# Shaping a minibinder for a bacterial phosphoesterase domain

The target was a bacterial protein containing a calcineurin-like phosphoesterase domain. The binding site centered on a β-strand near the end of its chain, along with neighboring strands, loops and the C-terminal tail. Every structure and outcome here was computed, and no affinity was measured.

Target sequence: MPPAFDNFKIVFISDIHHGPYFSRSRVKQLVSRINDIEPDLILLGGDYVHRHPRYIKSCFEELAKLQADYGVWGVLGNHDHWEGKKLSLAYMDSAGIEVLDNAGFWIVNNEDSIRLGGVGDMWEDRQDLTELLDKVNSDHFVILISHNPDFAEYLHTDLVDLMLCGHTHGGQITFFNLWAPILPSEFGQKYRSGRIETSSTTIIVSNGVGTITPPVRFCCPPQINIITLKIPSYRQ

Starting minibinder: MKIYEFSEKEEKELEKNARGIVESEEIFIDEDGNFLIIKFRNYLGPKGKKSPASPLSVFLYAKNEKSKKKFLKILEEYIESIK

The two are predicted to dock like this:
Amino acid sequence: MPPAFDNFKIVFISDIHHGPYFSRSRVKQLVSRINDIEPDLILLGGDYVHRHPRYIKSCFEELAKLQADYGVWGVLGNHDHWEGKKLSLAYMDSAGIEVLDNAGFWIVNNEDSIRLGGVGDMWEDRQDLTELLDKVNSDHFVILISHNPDFAEYLHTDLVDLMLCGHTHGGQITFFNLWAPILPSEFGQKYRSGRIETSSTTIIVSNGVGTITPPVRFCCPPQINIITLKIPSYRQ
Amino acid sequence: MKIYEFSEKEEKELEKNARGIVESEEIFIDEDGNFLIIKFRNYLGPKGKKSPASPLSVFLYAKNEKSKKKFLKILEEYIESIK
């Protein structure tokens, strides 16, 4: 962990699903709540809108008010591809939200840096780590954003320290009961929610913020993740 | 994933060998203003090695006994899912 990133605060949210069940007013309240945390960096896990491309503009107009000195970064989820990939990317750009899909970036503080990137959605895009891992070695701290946590089964490197995911809504029951029997995960309950440790990677799967049809959560409440990086106390 | 309760001595040993520490706050909130916060600490080991996680704290605010039972069940199921 680079010394300049001690107490570096990251907020991660996913699966807002702005639409009939998550109003613009609730997006505004979410933005205000995140800004009150005063994060250094904001990471977005995709699925910003639900049902119609008309929600894309209003969602990103509110998300444009997010404040972090090291920026706001995000991936697309499967719903963003379905409702309008090109339009979603255009409004992300207008909102000052950097796109992580199949890309890699250095977050720089003084002479220190951490690695940030993402992969494309597993249903609608490719998953390419080439740019993320370019010039990365074992001394670097590496964050990967993947909308779909199932990508962890294909993560064939030990260089990724932290993987942040959404998609599952913590196994929102109505998602499985209203759609054809398509599981959001091919690996059973392994990536449903919470924390998973692989041989090399810590994976955090968010329950997400919003809901899909029907607009009910049972035993899987909405979630915000605050991630604070620290150096060991003996190095301070 | 296995969650460990580490002694003060064990935590000093993990920290001595860590590349860094990742603290996470998992904030669960409903529309009624009830909330559950679970805080973890991961000690980043060498690349290709698991990073052990230790629970730091749990905080629950519930407006009534019904909401308290609901969130305690969510906490119990969450802890079980990550064992």

In the starting model, the binder's first strand paired with the target's Pro222 to Lys230, backbone to backbone. Its first helix met the target's tail, and its second lay near the target's Gly194 and Pro221.

Each variant was built on the best design so far, called the baseline. Mutations always belong to the 83-residue binder, and residues numbered above 83 always belong to the target.

## Val22Ile

With Val22Ile, predicted binding held steady, and the baseline stayed. This first-strand valine had rested against the target's Phe141 and Leu229. Isoleucine kept Phe141 but traded Leu229 for Leu162, suggesting that either branched, nonpolar side chain suited the patch.

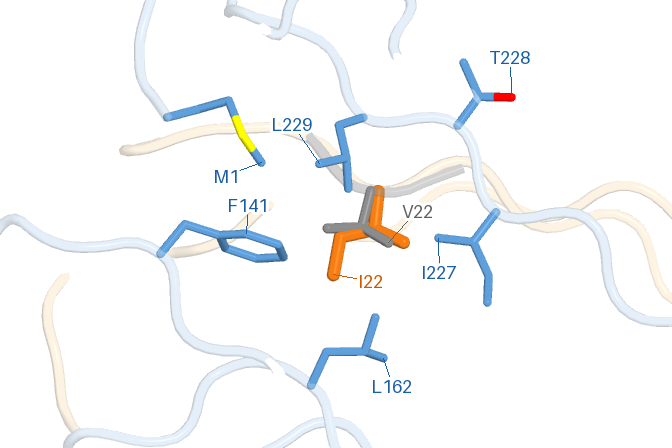
Val22Ile near the target's Phe141, Leu162 and Leu229, with the old side chain gray, the new one orange and target residues blue. Throughout, dashed lines are the polar contacts of just the one model drawn; only those that persist from model to model count as bonds in the text.

## Ser24Asp and Phe40Ala

Ser24Asp and Phe40Ala left the binder's modelled grip about the same, and neither was kept. On the first strand, serine had hydrogen-bonded to the target's Arg195, whereas aspartate bonded to Asn225 and touched Ile204. On the second strand, alanine gave up phenylalanine's contact with Arg195. Gains and losses may have canceled.

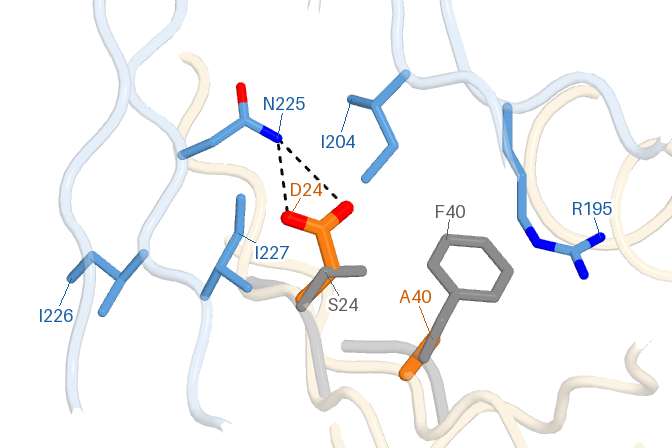
Ser24Asp and Phe40Ala with the target's Arg195, Ile204 and Asn225.

## Lys50Ala

The complex bearing Lys50Ala was predicted to be about as tight as the baseline, which remained in place. This loop lysine had leaned on the target's Thr198 and Ser199. Alanine retained only the backbone hydrogen bond to Ser199, so the long side chain apparently contributed little.

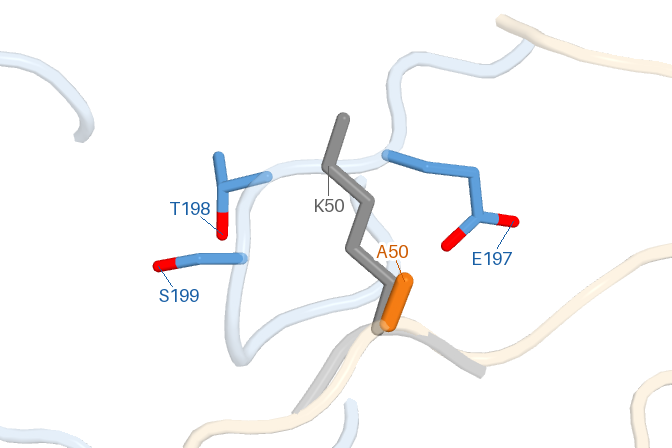
Lys50Ala beside the target's Glu197, Thr198 and Ser199.

## Ser24Leu and Ile82Phe

Relative to the baseline, Ser24Leu with Ile82Phe made the computed interaction neither stronger nor weaker, and both were dropped. Leucine exchanged serine's hydrogen bond to the target's Arg195 for nonpolar contact with Ile204 and Ile227. Near the binder's end, phenylalanine only grazed Arg195, where isoleucine had packed. New burial may have offset these losses.

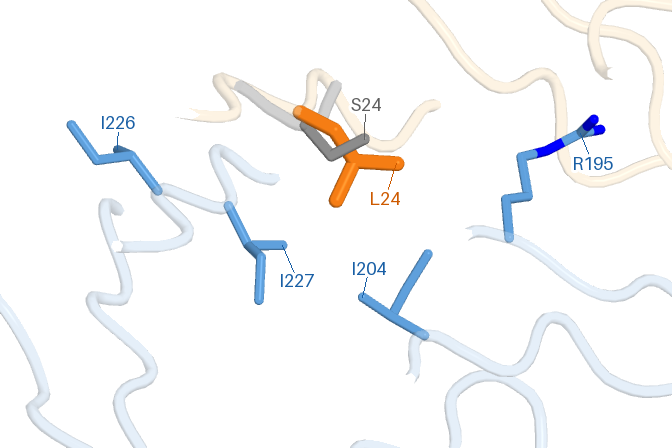
Ser24Leu among the target's Arg195, Ile204 and Ile227.

## Glu15Lys, Lys16His and Ile82Gln

Glu15Lys, Lys16His and Ile82Gln together were expected to make little difference to binding, so the baseline stood. In the first helix, Glu15 had touched the target's Pro232 and Ser233 and hydrogen-bonded to the latter, while lysine merely brushed the tail. His16 gained a backbone hydrogen bond to Tyr234, which Lys16 had scarcely reached. Gln82 replaced packing on Arg195 with a bond to its backbone.

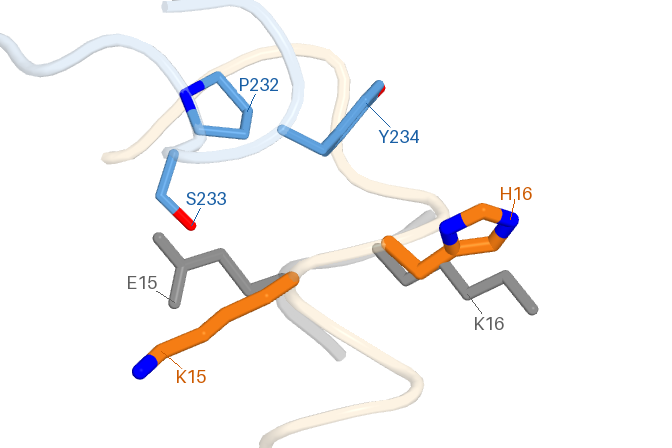
Glu15Lys and Lys16His along the target's Pro232, Ser233 and Tyr234.

## Glu26Thr

With Glu26Thr, predicted binding improved, and this variant became the baseline. The first-strand glutamate had hydrogen-bonded to the target's Gln223. Threonine packed against that residue and bonded to Asn225 instead. Its branched shape favors β-strands, and its short reach plausibly suited the close spacing of the paired chains.

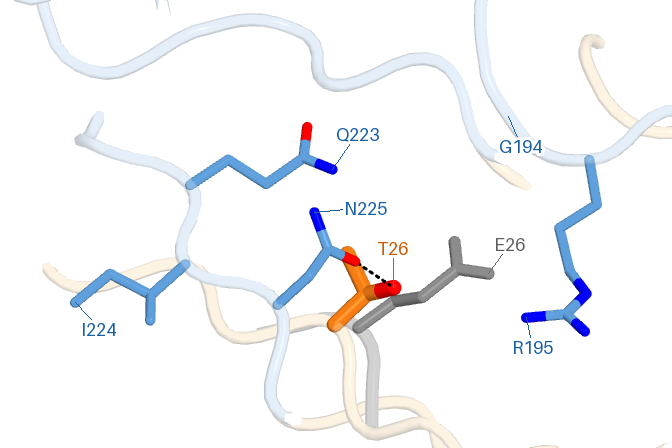
Glu26Thr opposite the target's Gln223, Ile224 and Asn225.

## Phe71Leu

Phe71Leu left the modelled grip essentially unchanged and was not adopted. Phenylalanine in the second helix had lain against the target's Pro221, while leucine made no lasting contact. Aromatic rings often pack well on proline, but this pairing seemed dispensable.

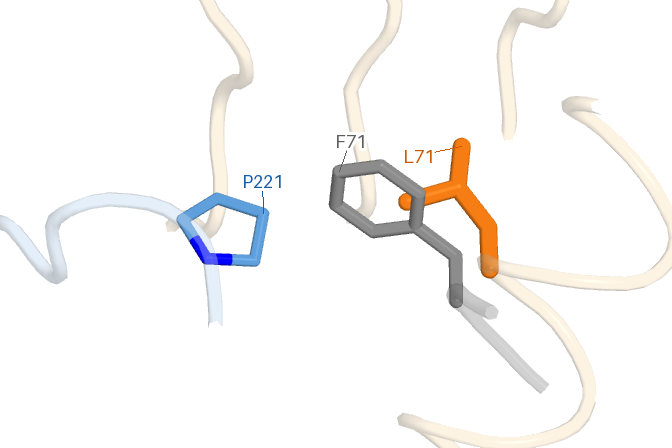
Phe71Leu near the target's Pro221.

## Arg19Ile and Glu31Asp

The complex carrying Arg19Ile and Glu31Asp was predicted to be looser than the baseline, and the variant was discarded. At the start of the first strand, isoleucine preserved arginine's backbone bonds to the target's Met1 and Arg235 but lost its salt bridge to Asp161. In a binder loop, Asp31 kept glutamate's salt bridge to the target's Arg26 without the accompanying packing. Either loss could have been responsible.

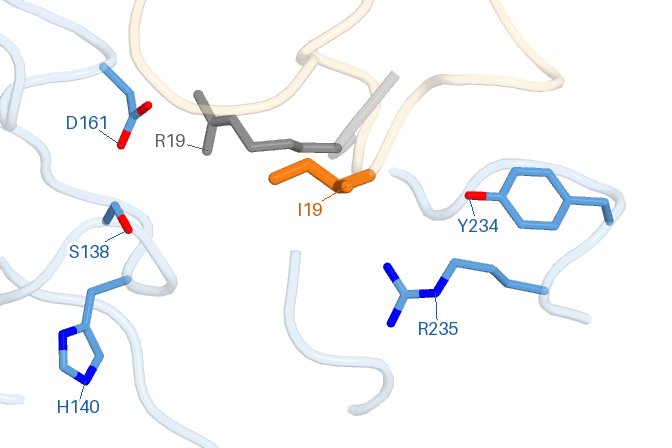
Arg19Ile with the target's Asp161, Tyr234 and Arg235.

## Ser24Thr and Lys50Pro

Compared with the baseline, Ser24Thr plus Lys50Pro strengthened the computed interaction, and both were carried forward. Threonine kept serine's hydrogen bond to the target's Arg195 while adding contact with Ile204 and Ile227. Its hydroxyl and methyl groups seemed to serve both sides of this mixed site, whereas aspartate and leucine had each lost the Arg195 bond.

Pro50 still touched Ser199 but gave up lysine's backbone bond to it and the contact with Thr198. Proline may have stiffened the loop, though neither mutation was tested alone.

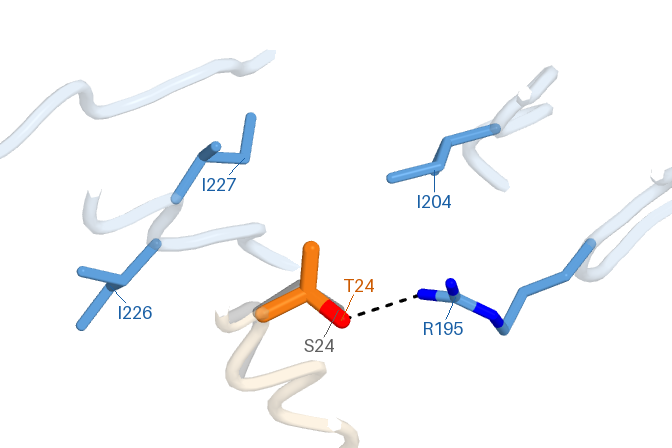
Ser24Thr among the target's Arg195, Ile204 and Ile227.

## Ile21Ala, Glu31Asp and Tyr78Leu

Ile21Ala, Glu31Asp and Tyr78Leu were expected to weaken binding greatly, and none was retained. On the first strand, Ala21 kept the backbone bond to the target's Lys230 but lost isoleucine's packing against it. Asp31 again held only the salt bridge to the target's Arg26. In the second helix, leucine lost tyrosine's contacts with Gly194 and Arg195. Stripping packing from several places at once probably added up.

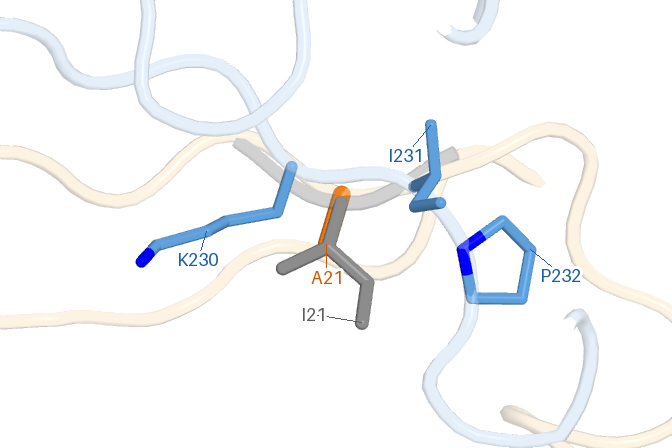
Ile21Ala beside the target's Lys230, Ile231 and Pro232.

## Thr26Pro

With Thr26Pro, predicted binding worsened, so threonine stayed. Proline still touched the target's Gln223, but the hydrogen bond to Asn225 disappeared, as did the contacts between the binder's Glu31 and the target's Arg26. Proline has no hydroxyl or backbone NH to offer, and its ring probably fitted poorly within a paired strand.

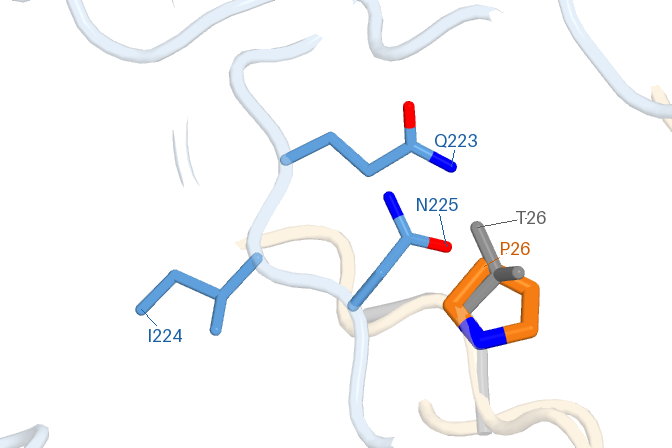
Thr26Pro opposite the target's Gln223, Ile224 and Asn225.

## Phe28Gln

Phe28Gln loosened the modelled grip and was set aside. Both first-strand side chains touched the target's Pro221 and Gln223, so the local contacts did not explain the result, although the binder's Thr24 lost its hold on Arg195 and Ile227. A flat aromatic ring may have covered the proline better than a flexible amide.

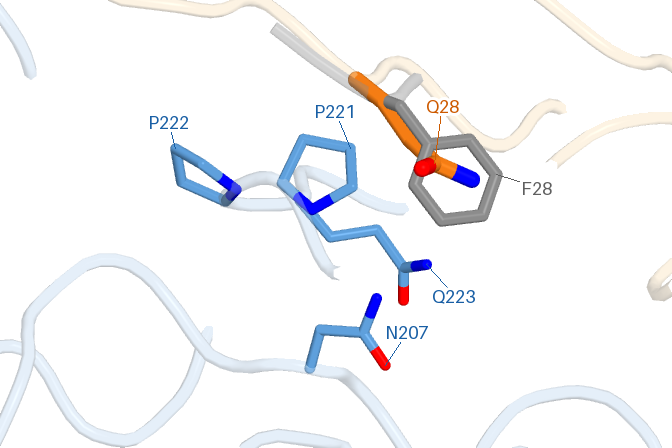
Phe28Gln against the target's Pro221 and Gln223.

## Phe28Leu, Glu80Met and Lys83Arg

The complex with Phe28Leu, Glu80Met and Lys83Arg was predicted to be looser, leaving the baseline unchanged. Leucine kept phenylalanine's partners, the target's Pro221 and Gln223. In the second helix, Met80 lost glutamate's faint contact with Leu178. The terminal Arg83 skimmed Arg195 and Ile196, where lysine had made no stable contact. The result fitted a preference for a ring at position 28, but the other mutations could have contributed.

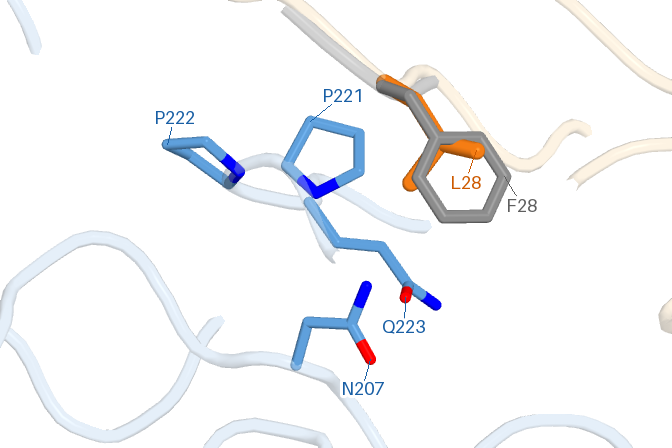
Phe28Leu against the target's Pro221 and Gln223.

## Ile29Pro

Relative to the baseline, Ile29Pro weakened the computed interaction and was not kept. At the end of the first strand, isoleucine had packed on the target's Arg33 and formed a backbone hydrogen bond with Pro222. Proline hardly reached either. Because it cannot donate a backbone hydrogen bond, it probably frayed this end of the pairing.

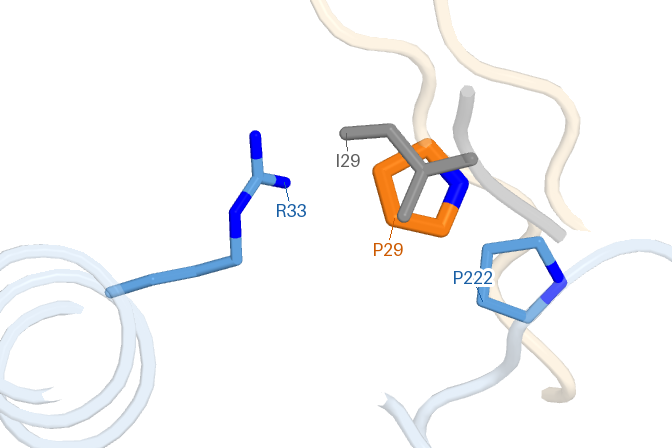
Ile29Pro near the target's Arg33 and Pro222.

## Lys9Glu, Glu15Val and Ser57Gly

Lys9Glu, Glu15Val and Ser57Gly were expected to strengthen binding, and together they formed the new baseline. Position 9 in the first helix and position 57 in the third strand had no steady target contact before or after. Val15 gave up glutamate's hydrogen bonds to the target's Ser233 but packed along Pro232, Ser233 and Tyr234, while the binder's Glu11 gained a hold on Arg235. A compact nonpolar side chain may have seated the tail better, although indirect effects from the other mutations remained possible.

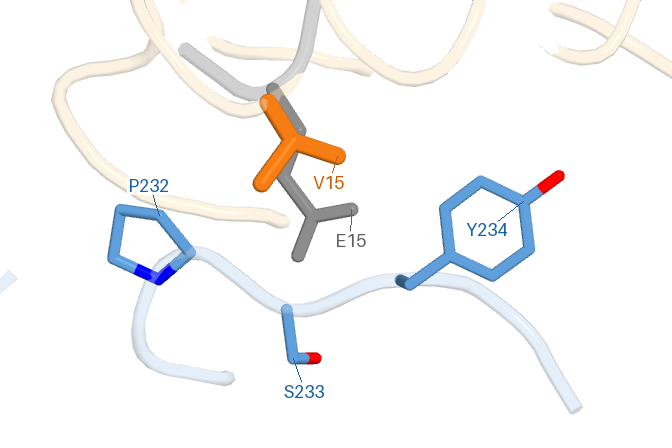
Glu15Val along the target's Pro232, Ser233 and Tyr234.

## Glu11Asp

With Glu11Asp, predicted binding declined, and glutamate was retained. From the first helix, it had packed on the target's Tyr234 and Arg235 and hydrogen-bonded to the backbone of Arg235. Aspartate made no persistent contact. It carries the same charge but is one carbon shorter, so reach was the likely problem.

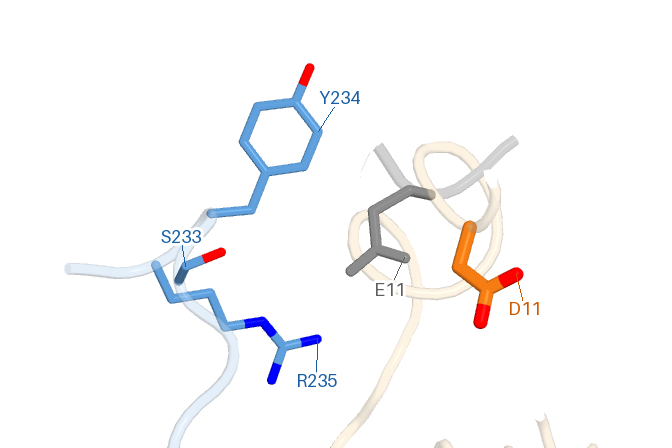
Glu11Asp near the target's Tyr234 and Arg235.

## The resulting design

The best design carried Lys9Glu, Glu15Val, Ser24Thr, Glu26Thr, Lys50Pro and Ser57Gly. It was predicted to bind far better than the starting binder, with a confidently modelled interface.

Final sequence: MKIYEFSEEEEKELVKNARGIVETETIFIDEDGNFLIIKFRNYLGPKGKPSPASPLGVFLYAKNEKSKKKFLKILEEYIESIK

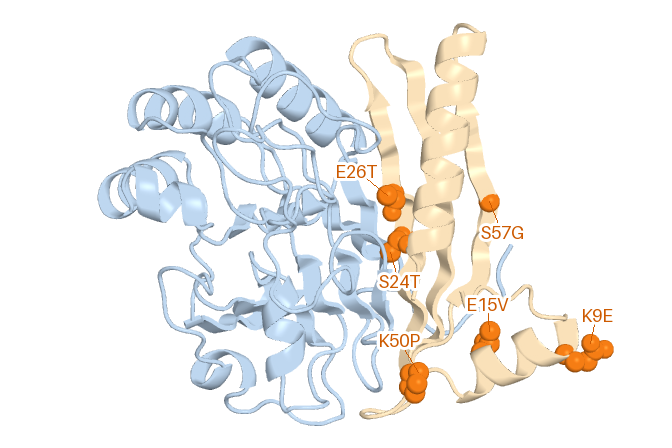
The whole final complex, with the target pale blue, the binder pale orange and side chains that differ from the start shown as orange spheres.

## What this target wants from a binder

The predictions favored an unbroken strand, binder residues 21 to 29, paired with the target's Pro222 to Lys230. Along it, they favored threonine at 26 to bond with Asn225 and phenylalanine at 28 to cover Pro221, with valine or isoleucine at 22 against Phe141. Threonine at 24, bridging Arg195 and Ile227, looked useful, though it arrived together with Pro50.

At the target's tail, the models favored glutamate at binder position 11, long enough to reach Arg235, and possibly a small nonpolar residue at 15. The binder's Arg19, Ile21, Glu31 and Tyr78 seemed worth preserving for their salt bridges or packing, although they were only changed in combination. The side chains of its Lys50 and Phe71 mattered little.

The predictions argued against proline at 26 or 29, glutamine in place of the ring at 28, shortening Glu11, and trimming several packing side chains at once.